# Nanobody substitutions against an archaeal SCP2 domain-containing protein

Target, an SCP2 domain-containing protein from Archaea: MIMEDEAERLLMVAVEKFHARVEEDKKLKEAVEGMNKEIRIQFRDDGSWGLTLSCGRLSPPRRAEDEGDITVITDTETLKGILDEELNPIVAYVRGRIKVRGKVEDLLALKALLK

Starting nanobody, numbered sequentially along the chain: DVQLVESGGGLVQAGGSLRVSCAASGRTSYILAMGWFRQAPGKEREFVAAIDLIIDSTYYADSVKGRFTISRDSAKNTVYLQMNSLKPEDTAVYYCAADDAGSLPDLQEGKDVDYWGQGTQVTVSS

Co-folded model of the target and the binder:
């Protein structure tokens, strides 16, 4: 069955990559296992989505309009480029294609995911 | 909320040095970037320097590169601007700025800056 929402598809891929990355990196696993955070992904060209990070795992994406603990503001083209490994996420951040909100310590823990 | 308090401004001779500091208090755990802007009389506020607290990178306006150094002390929530080889055209009110929405281009342009200090006067005499 074809998914009709590109944003949802991209987020599902991101969740899969997160879980794979956590399994291969003990330091990242330790950093995220203690986190209990509501993550929001706001797409400039779509809408807002939510993920729950708990016990080292991300939930499937769902529509969410509340602020959450950590917010990422971007667009689907940027996320796709990152997931396809055509765009470096740090470069995207520096160029303003990604904005983030949250406590610095949480963002630093998740930055390790971007290696 | 966050309060930013600048200090260390003053009068200095051309070629001299001065260090200004900005102490942040309040809800500081969400500050992702801090920087310095300046405004000379009759001119628009312009970017001077910034430090990104997530990727630990520093950025400078071309007019101050090599002369000014931004640094921070995370234990004190304080950012410093060391100004060397000062010129009369560096005379301005220097403002501390902070952003909790991690967009470095917006901070460099002075757009959507979440917090501003009251400013500290730096005067460079010929």
């Amino acid at each position: 069955m074809i998914m009709e929402d590109e944003a949802e598809r991209l987020l599902m891929v991101a969740v899969e990559k997160f879980h794979a990355r956590v399994e291969e990196d003990k330091k990242l696993k330790e950093a995220v296992e203690g986190m209990n955070k509501e993550i929001r992904i706001q797409f400039r060209d779509d809408g807002s989505w939510g993920l729950t990070l708990s016990c080292g795992r991300l939930s499937p994406p769902r529509r969410a309009e509340d602020e959450g603990d950590i917010t990422v503001i971007t667009d689907t083209e940027t996320l796709k480029g990152i997931l396809d490994e055509e765009l470096n996420p740090i470069v995207a951040y520096v160029r303003g294609r990604i904005k983030v909100r949250g406590k610095v310590e949480d963002l630093l823990a998740l930055k390790a995911l971007l290696k | 909320d966050v309060q930013l308090v600048e200090s260390g401004g003053g009068l200095v001779q051309a070629g001299g040095s001065l260090r200004v500091s900005c102490a942040a208090s309040g809800r500081t755990s969400y500050i992702l970037a801090m920087g310095w802007f300046r405004q000379a009389p009759g001119k628009e506020r312009e970017f001077v320097a910034a430090i990104d607290l997530i990727i630990d990178s520093t950025y400078y306006a071309d007019s101050v590169k090599g002369r000014f150094t931004i640094s921070r002390d995370s234990a004190k929530n304080t950012v410093y601007l060391q100004m060397n080889s000062l010129k009369p055209e560096d005379t301005a009110v220097y403002y501390c700025a902070a952003d909790d929405a991690g967009s470095l281009p917006d901070l460099q342009e002075g757009k959507d800056v979440d917090y501003w200090g009251q400013g500290t006067q730096v005067t460079v005499s010929s």

All structures and substitution effects described here come from computation, and none has been measured experimentally.

## CDR3 and CDR2 at the target's strand and helices

The first variant, D100G+G102R, is predicted to bind worse than the starting nanobody, which remains the parent sequence. Binder G102 makes a backbone-to-backbone hydrogen bond with V100 in a target strand, whereas arginine loses that bond and lies against target Y93. Binder position 100 only grazes the target with either residue. The lost bond is a plausible cause, although the two substitutions are not separated.

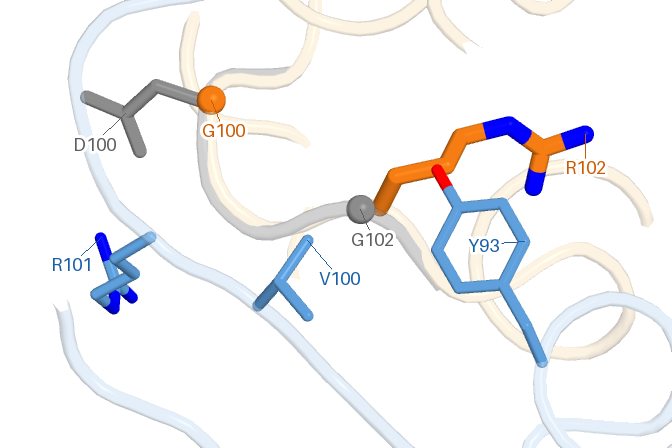
D100G+G102R, with old side chains in gray, new ones in orange and target Y93, V100 and R101 in blue. Only one of the repeated predictions is pictured each time, with dashes for its possible hydrogen bonds; the text follows the consensus of the predictions, so the two can differ.

With D52E+I54Q in CDR2, predicted affinity falls sharply. In the parent sequence, D52 rests against target Y93 and hydrogen-bonds to it, while I54 contacts target V104 and L107 and bonds through its backbone to target K111. The variant cannot be placed reliably on the target. A longer acid may disturb the bond to Y93, and a polar glutamine may suit the aliphatic surface poorly.

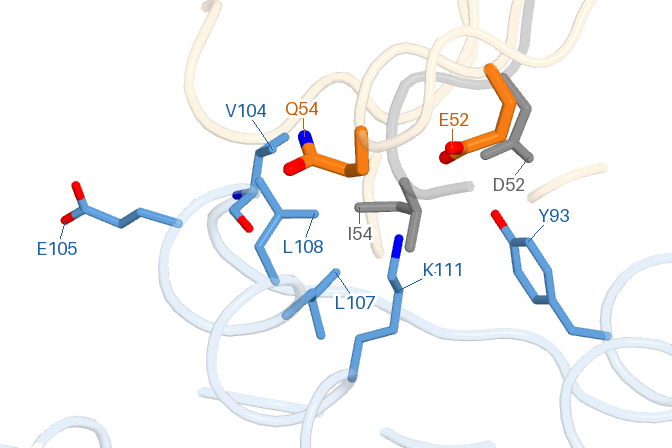
D52E+I54Q laid onto the parent sequence's pose, with target Y93, V104, L107 and K111.

## CDR1 and CDR2 around the hydrophobic surface

L32E, in CDR1, is predicted to be harmful. Binder L32 sits among target V100, V104 and L107; glutamate still reaches V100 and L107 but loses V104. These side chains offer a carboxylate no partner, so the cost probably includes removing water from a charge without compensation.

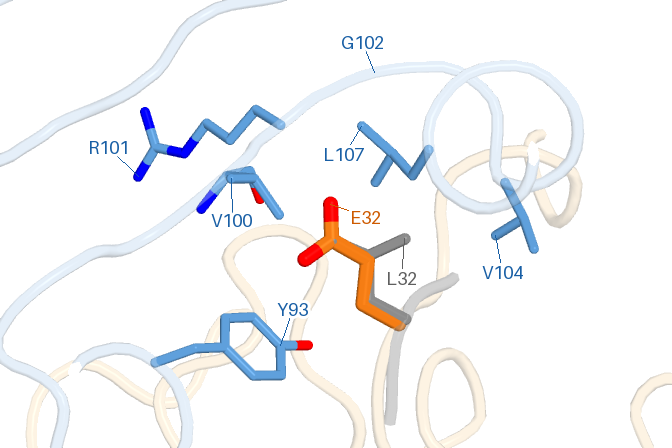
L32E among target V100, V104 and L107.

The I55K variant is predicted to bind far worse. Binder I55 lies against I90 and Y93 on a target helix, and with lysine there is no dependable model of the complex. As a single substitution, it shows that this position matters, most likely because a compact hydrophobic group covers that surface better than a long, charged one.

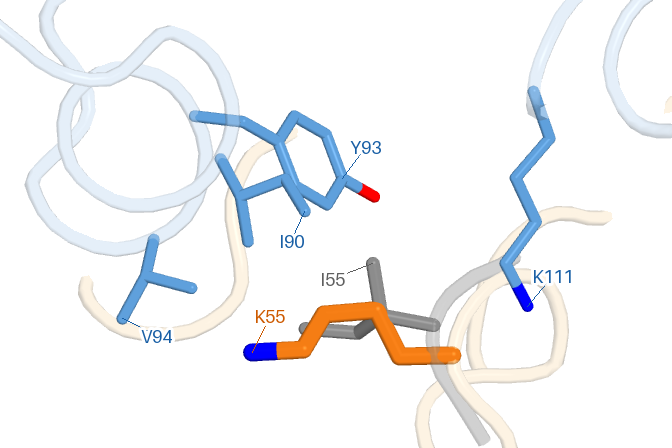
I55K with target I90, Y93, V94 and K111.

Predicted affinity rises with L53F, and this variant becomes the parent sequence. The leucine only brushes target V104 and L108, and the phenylalanine only L108. Next door, binder I54 trades its contact with target V104 for one with target Y93. The ring may act by adjusting how CDR2 sits, since its own contacts do not explain the gain.

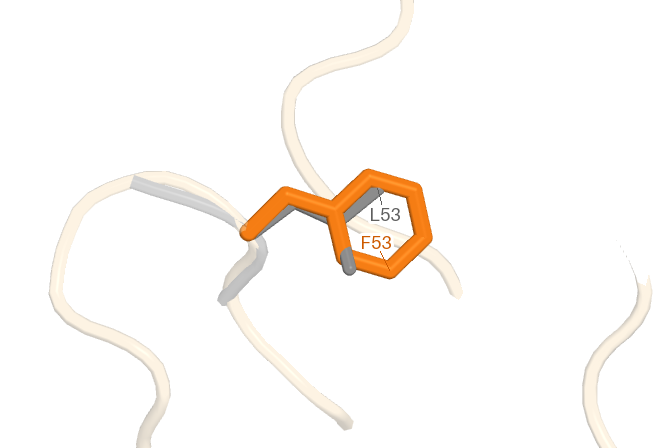
L53F, with no target residue close enough to be drawn.

## CDR3 along target K99 and R101

D100T+A101L is predicted to be helpful, and both substitutions are carried forward. Binder D100 has little contact with the target, whereas T100 hydrogen-bonds to target R101. Binder L101 keeps the alanine's contact with that arginine and extends to target K99. Lysine and arginine have long hydrocarbon stems that a leucine can rest on, so the added packing, the new bond or both could account for the improvement.

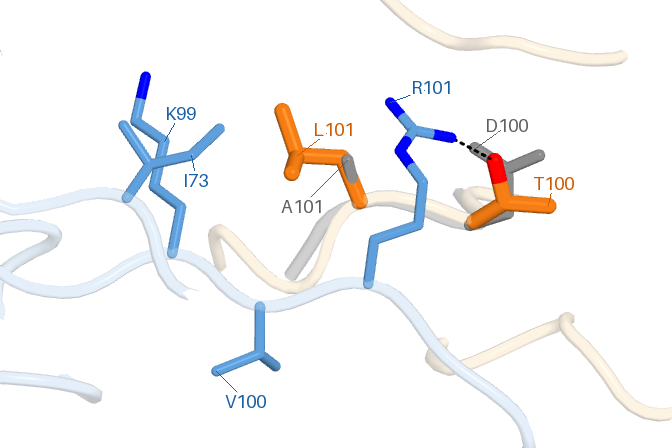
D100T+A101L beside target I73, K99, V100 and R101.

Predicted affinity falls with L32Y+S103N. Tyrosine gives up the leucine's packing on target V100, V104 and L107 and merely skims target Y93 and V104. Binder N103 contacts target K99 as the serine does, but binder T100 loses its bond to target R101. The contacts suggest that the ring fits position 32 poorly, without excluding a cost from the asparagine.

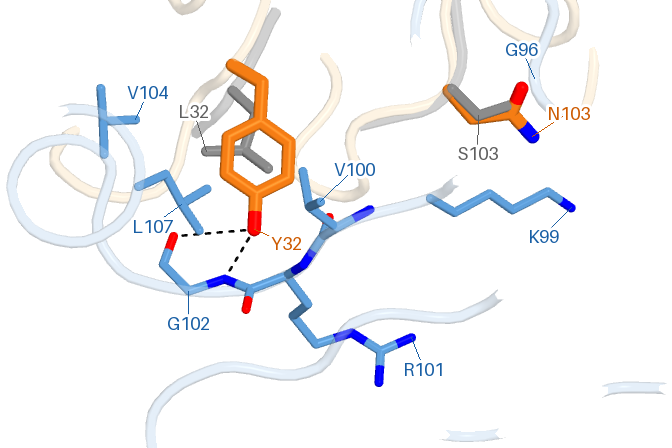
L32Y+S103N with target K99, V100, V104 and L107.

The L101M+S103R variant is predicted to bind worse. Binder M101 exchanges target K99 for I73, stays against target R101 and adds a backbone hydrogen bond with target V100, while binder R103 still contacts target K99. These contacts reveal no clear defect. One possibility is that a positive charge so near the lysine is unfavorable.

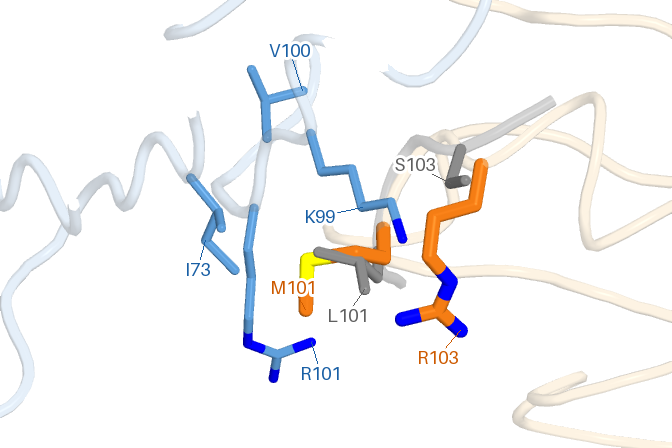
L101M+S103R near target I73, K99, V100 and R101.

## Target Y93 and the neighboring strand

D52T+Y59F is predicted to be harmful. Binder T52 has no lasting contact with the target, so both the hydrogen bond and the packing that aspartate provides at target Y93 disappear. Binder position 59 loses only a marginal touch on target V94. That makes position 52 the likelier source of the decline, though it is not changed alone.

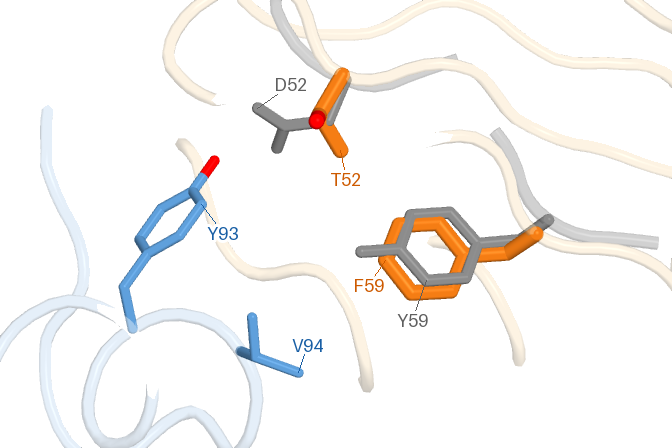
D52T+Y59F with target Y93 and V94.

L101M+D106E is predicted to be harmless but brings no gain, so the parent sequence stays. Binder M101 spreads over target I73, K99, V100 and R101, and E106 preserves the aspartate's salt bridge with target K99. Broader contact thus need not raise predicted affinity. Because methionine is tolerated here, S103R becomes the stronger suspect in the earlier L101M+S103R variant.

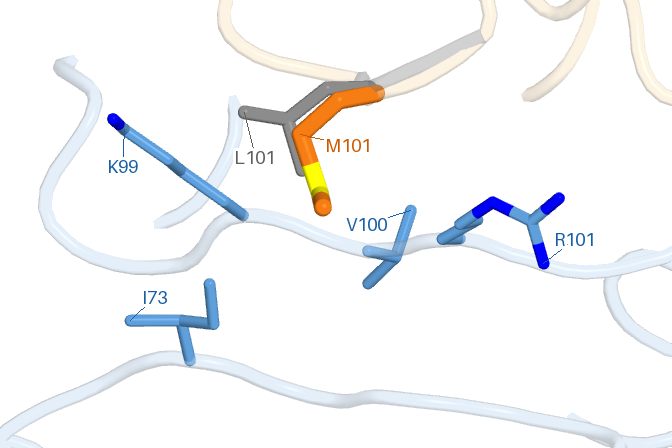
L101M against target I73, K99, V100 and R101.

For I55Y+G102Q, predicted affinity falls steeply. The substitutions alter both the isoleucine that covers target I90 and Y93 and the glycine that pairs with the backbone of target V100. No trustworthy binding arrangement emerges, so the new contacts are unknown. Both replacements are larger, and crowding at either site is a reasonable guess.

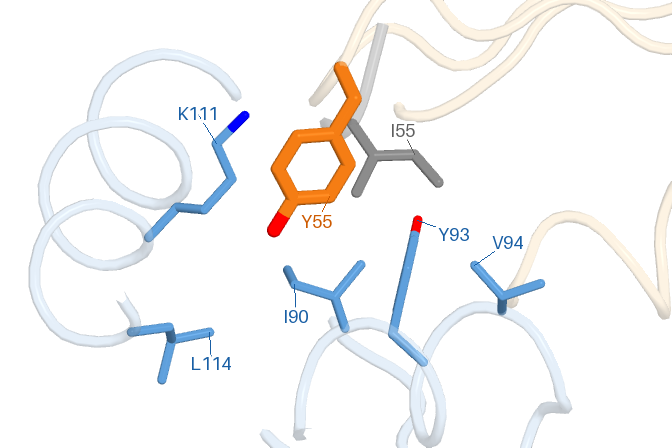
I55Y laid onto the parent sequence's pose, with target I90, Y93, V94, K111 and L114.

L32G+D52I is predicted to be very harmful. Without a side chain, binder position 32 keeps only a trace of contact with target V104. Binder I52 still lies against target Y93 but cannot make the aspartate's hydrogen bond. In CDR3, binder T100 and G102 lose their bonds to target R101 and V100, respectively, which suggests that the other loops help hold CDR3 against the strand.

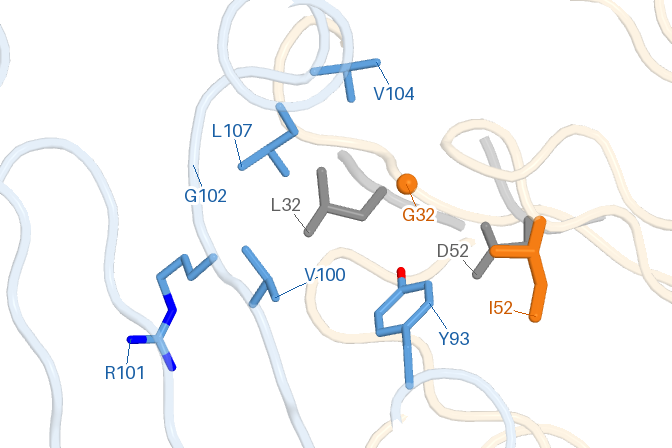
L32G+D52I with target Y93, V100, R101, V104 and L107.

The L101R+Q108M variant is predicted to bind better and becomes the parent sequence. Binder R101 replaces the leucine's packing on target K99 and R101 with a backbone hydrogen bond to target R101. Binder position 108 makes no persistent contact before or after. Meanwhile, binder T100 loses its bond to target R101, and binder I54 leaves target Y93. The new bond may contribute, but this mixed exchange does not clearly explain the gain.

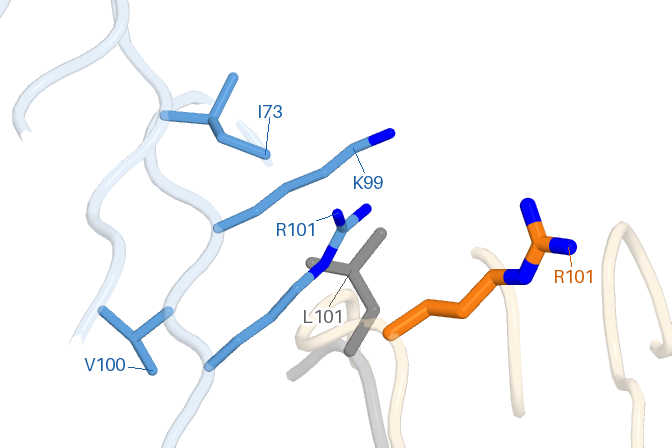
L101R beside target I73, K99, V100 and R101.

## The target's V104 to K111 helix and the residues leading into it

I54Y+S103T is predicted to bind far worse. Binder I54 packs only against target L107, whereas tyrosine reaches target Y93, V100, L107, L108 and K111 and retains the backbone bond to K111. Binder T103 stays on target K99, but binder R101 loses its backbone bond to target R101. Despite its wider reach, the large ring may push the rest of the interface out of position.

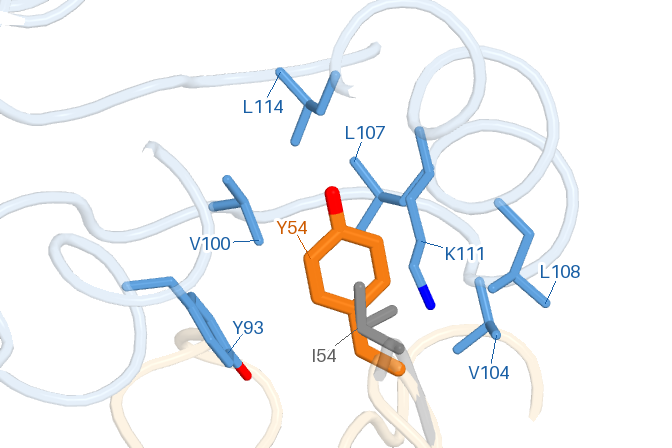
I54Y among target Y93, V100, L107, L108 and K111.

A large fall in predicted affinity follows I31Y+G102Y. Binder position 31 hardly meets target V104 with either residue. Binder Y102, like the earlier arginine there, lies on target Y93 and loses the backbone bond with target V100. Binder L32, R101 and P105 also lose interactions with target V104, R101 and V94, respectively. Binder I54 regains target Y93, but binder R27 comes near the like charge of target R101. Such scattered changes suggest that the whole nanobody shifts.

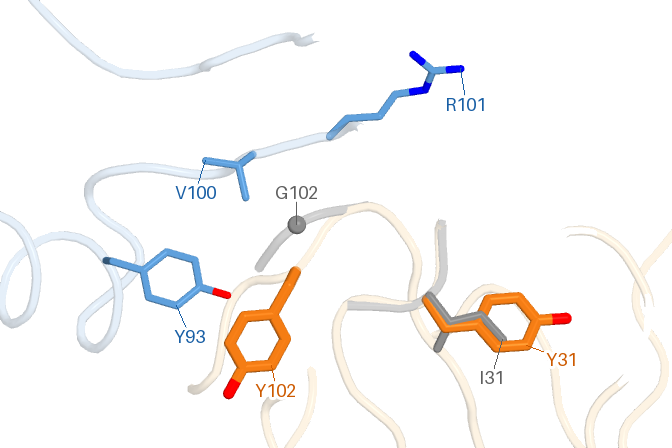
I31Y+G102Y with target Y93, V100 and R101.

Y30H+L32I leaves predicted affinity about unchanged and is not carried forward. Histidine rests on target loop residues G102 and K103 just as tyrosine does. Binder I32 touches the leucine's partners only lightly, along with target Y93 and G102. Keeping a flat ring at position 30 and an aliphatic group of the same size at 32 appears sufficient, even with looser packing.

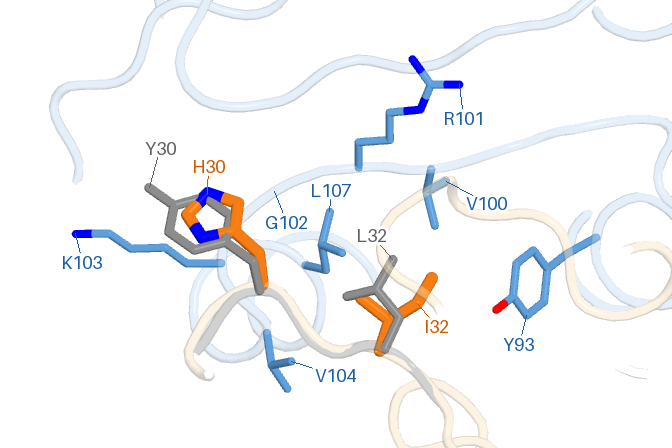
Y30H+L32I with target V100, G102, K103, V104 and L107.

The I54F+G102L pair is predicted to be strongly harmful. Binder F54 contacts target Y93, L107 and K111 and keeps its backbone bond to K111. Binder L102 also presses on Y93, yet retains the backbone bond with target V100, so loss of that bond cannot explain every decline involving this glycine. Binder R101 loses its bond to target R101, and binder P105 leaves target V94. Excess bulk around Y93 is a possible common cause.

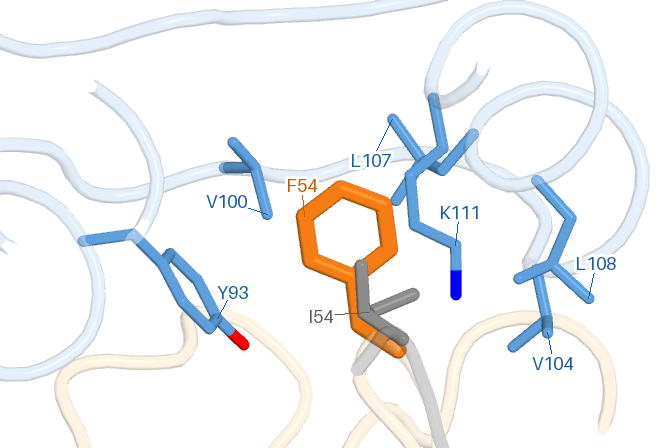
I54F among target Y93, V104, L107 and K111.

With R101L+D106L, the nanobody is predicted to bind worse. The restored binder L101 lies on target K99 but lacks the backbone bond to target R101. Binder L106 cannot form the salt bridge and scarcely reaches K99, while binder I54 recovers contact with target Y93. Either lost polar interaction could be responsible, since the variant both removes a charge pair and undoes part of an earlier improvement.

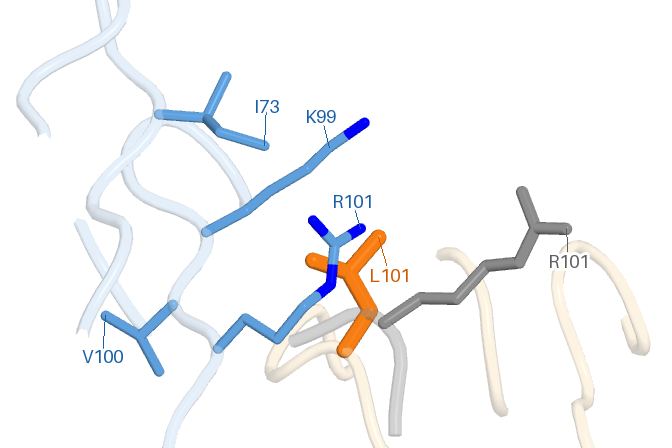
R101L near target I73, K99, V100 and R101.

## The whole interface

The best design carries L53F+D100T+A101R+Q108M, with position 101 passing through leucine on the way. It is predicted to bind far better than the starting nanobody, and its interface is modelled with confidence.

Final nanobody: DVQLVESGGGLVQAGGSLRVSCAASGRTSYILAMGWFRQAPGKEREFVAAIDFIIDSTYYADSVKGRFTISRDSAKNTVYLQMNSLKPEDTAVYYCAADTRGSLPDLMEGKDVDYWGQGTQVTVSS

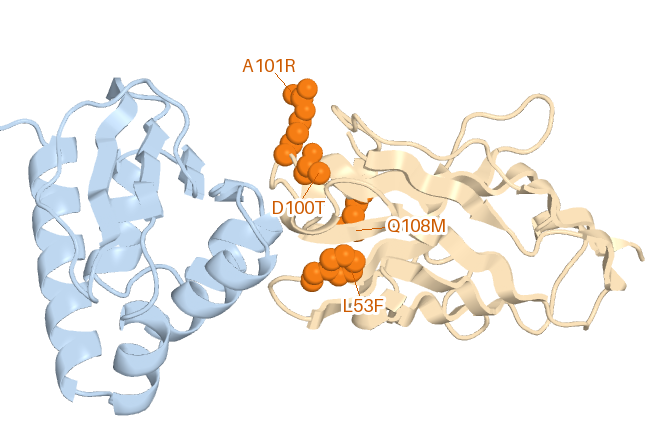
The final complex, with the target in pale blue, the binder in pale orange and side chains that differ from the start as orange spheres.

The predictions favor medium-sized aliphatic side chains on the target's hydrophobic surface: leucine or isoleucine at binder position 32 near target V100, V104 and L107, isoleucine at 54 against target L107, and isoleucine at 55 against target I90 and Y93. They also favor binder D52 as a hydrogen-bond partner for Y93, and accept tyrosine or histidine at 30. Backbone bonds from binder S29 to target V104 and from binder I54 to target K111 complete this side.

In CDR3, they favor glycine at 102, paired with target V100, serine at 103, and either acid at 106 opposite target K99. Binder P105, never substituted, covers target V94, R95 and G96, and binder R101 adds a backbone bond to target R101. Binder F53 is favored despite little direct contact, while T100 and M108 are supported only as members of pairs.

The predictions argue against glutamate at binder position 32, lysine at 55 and, judging from paired substitutions, aromatic rings at 32, 54 or 55 and replacement of binder D52 or G102. On this target, they appear to reward a close fit with intact polar interactions more than added bulk.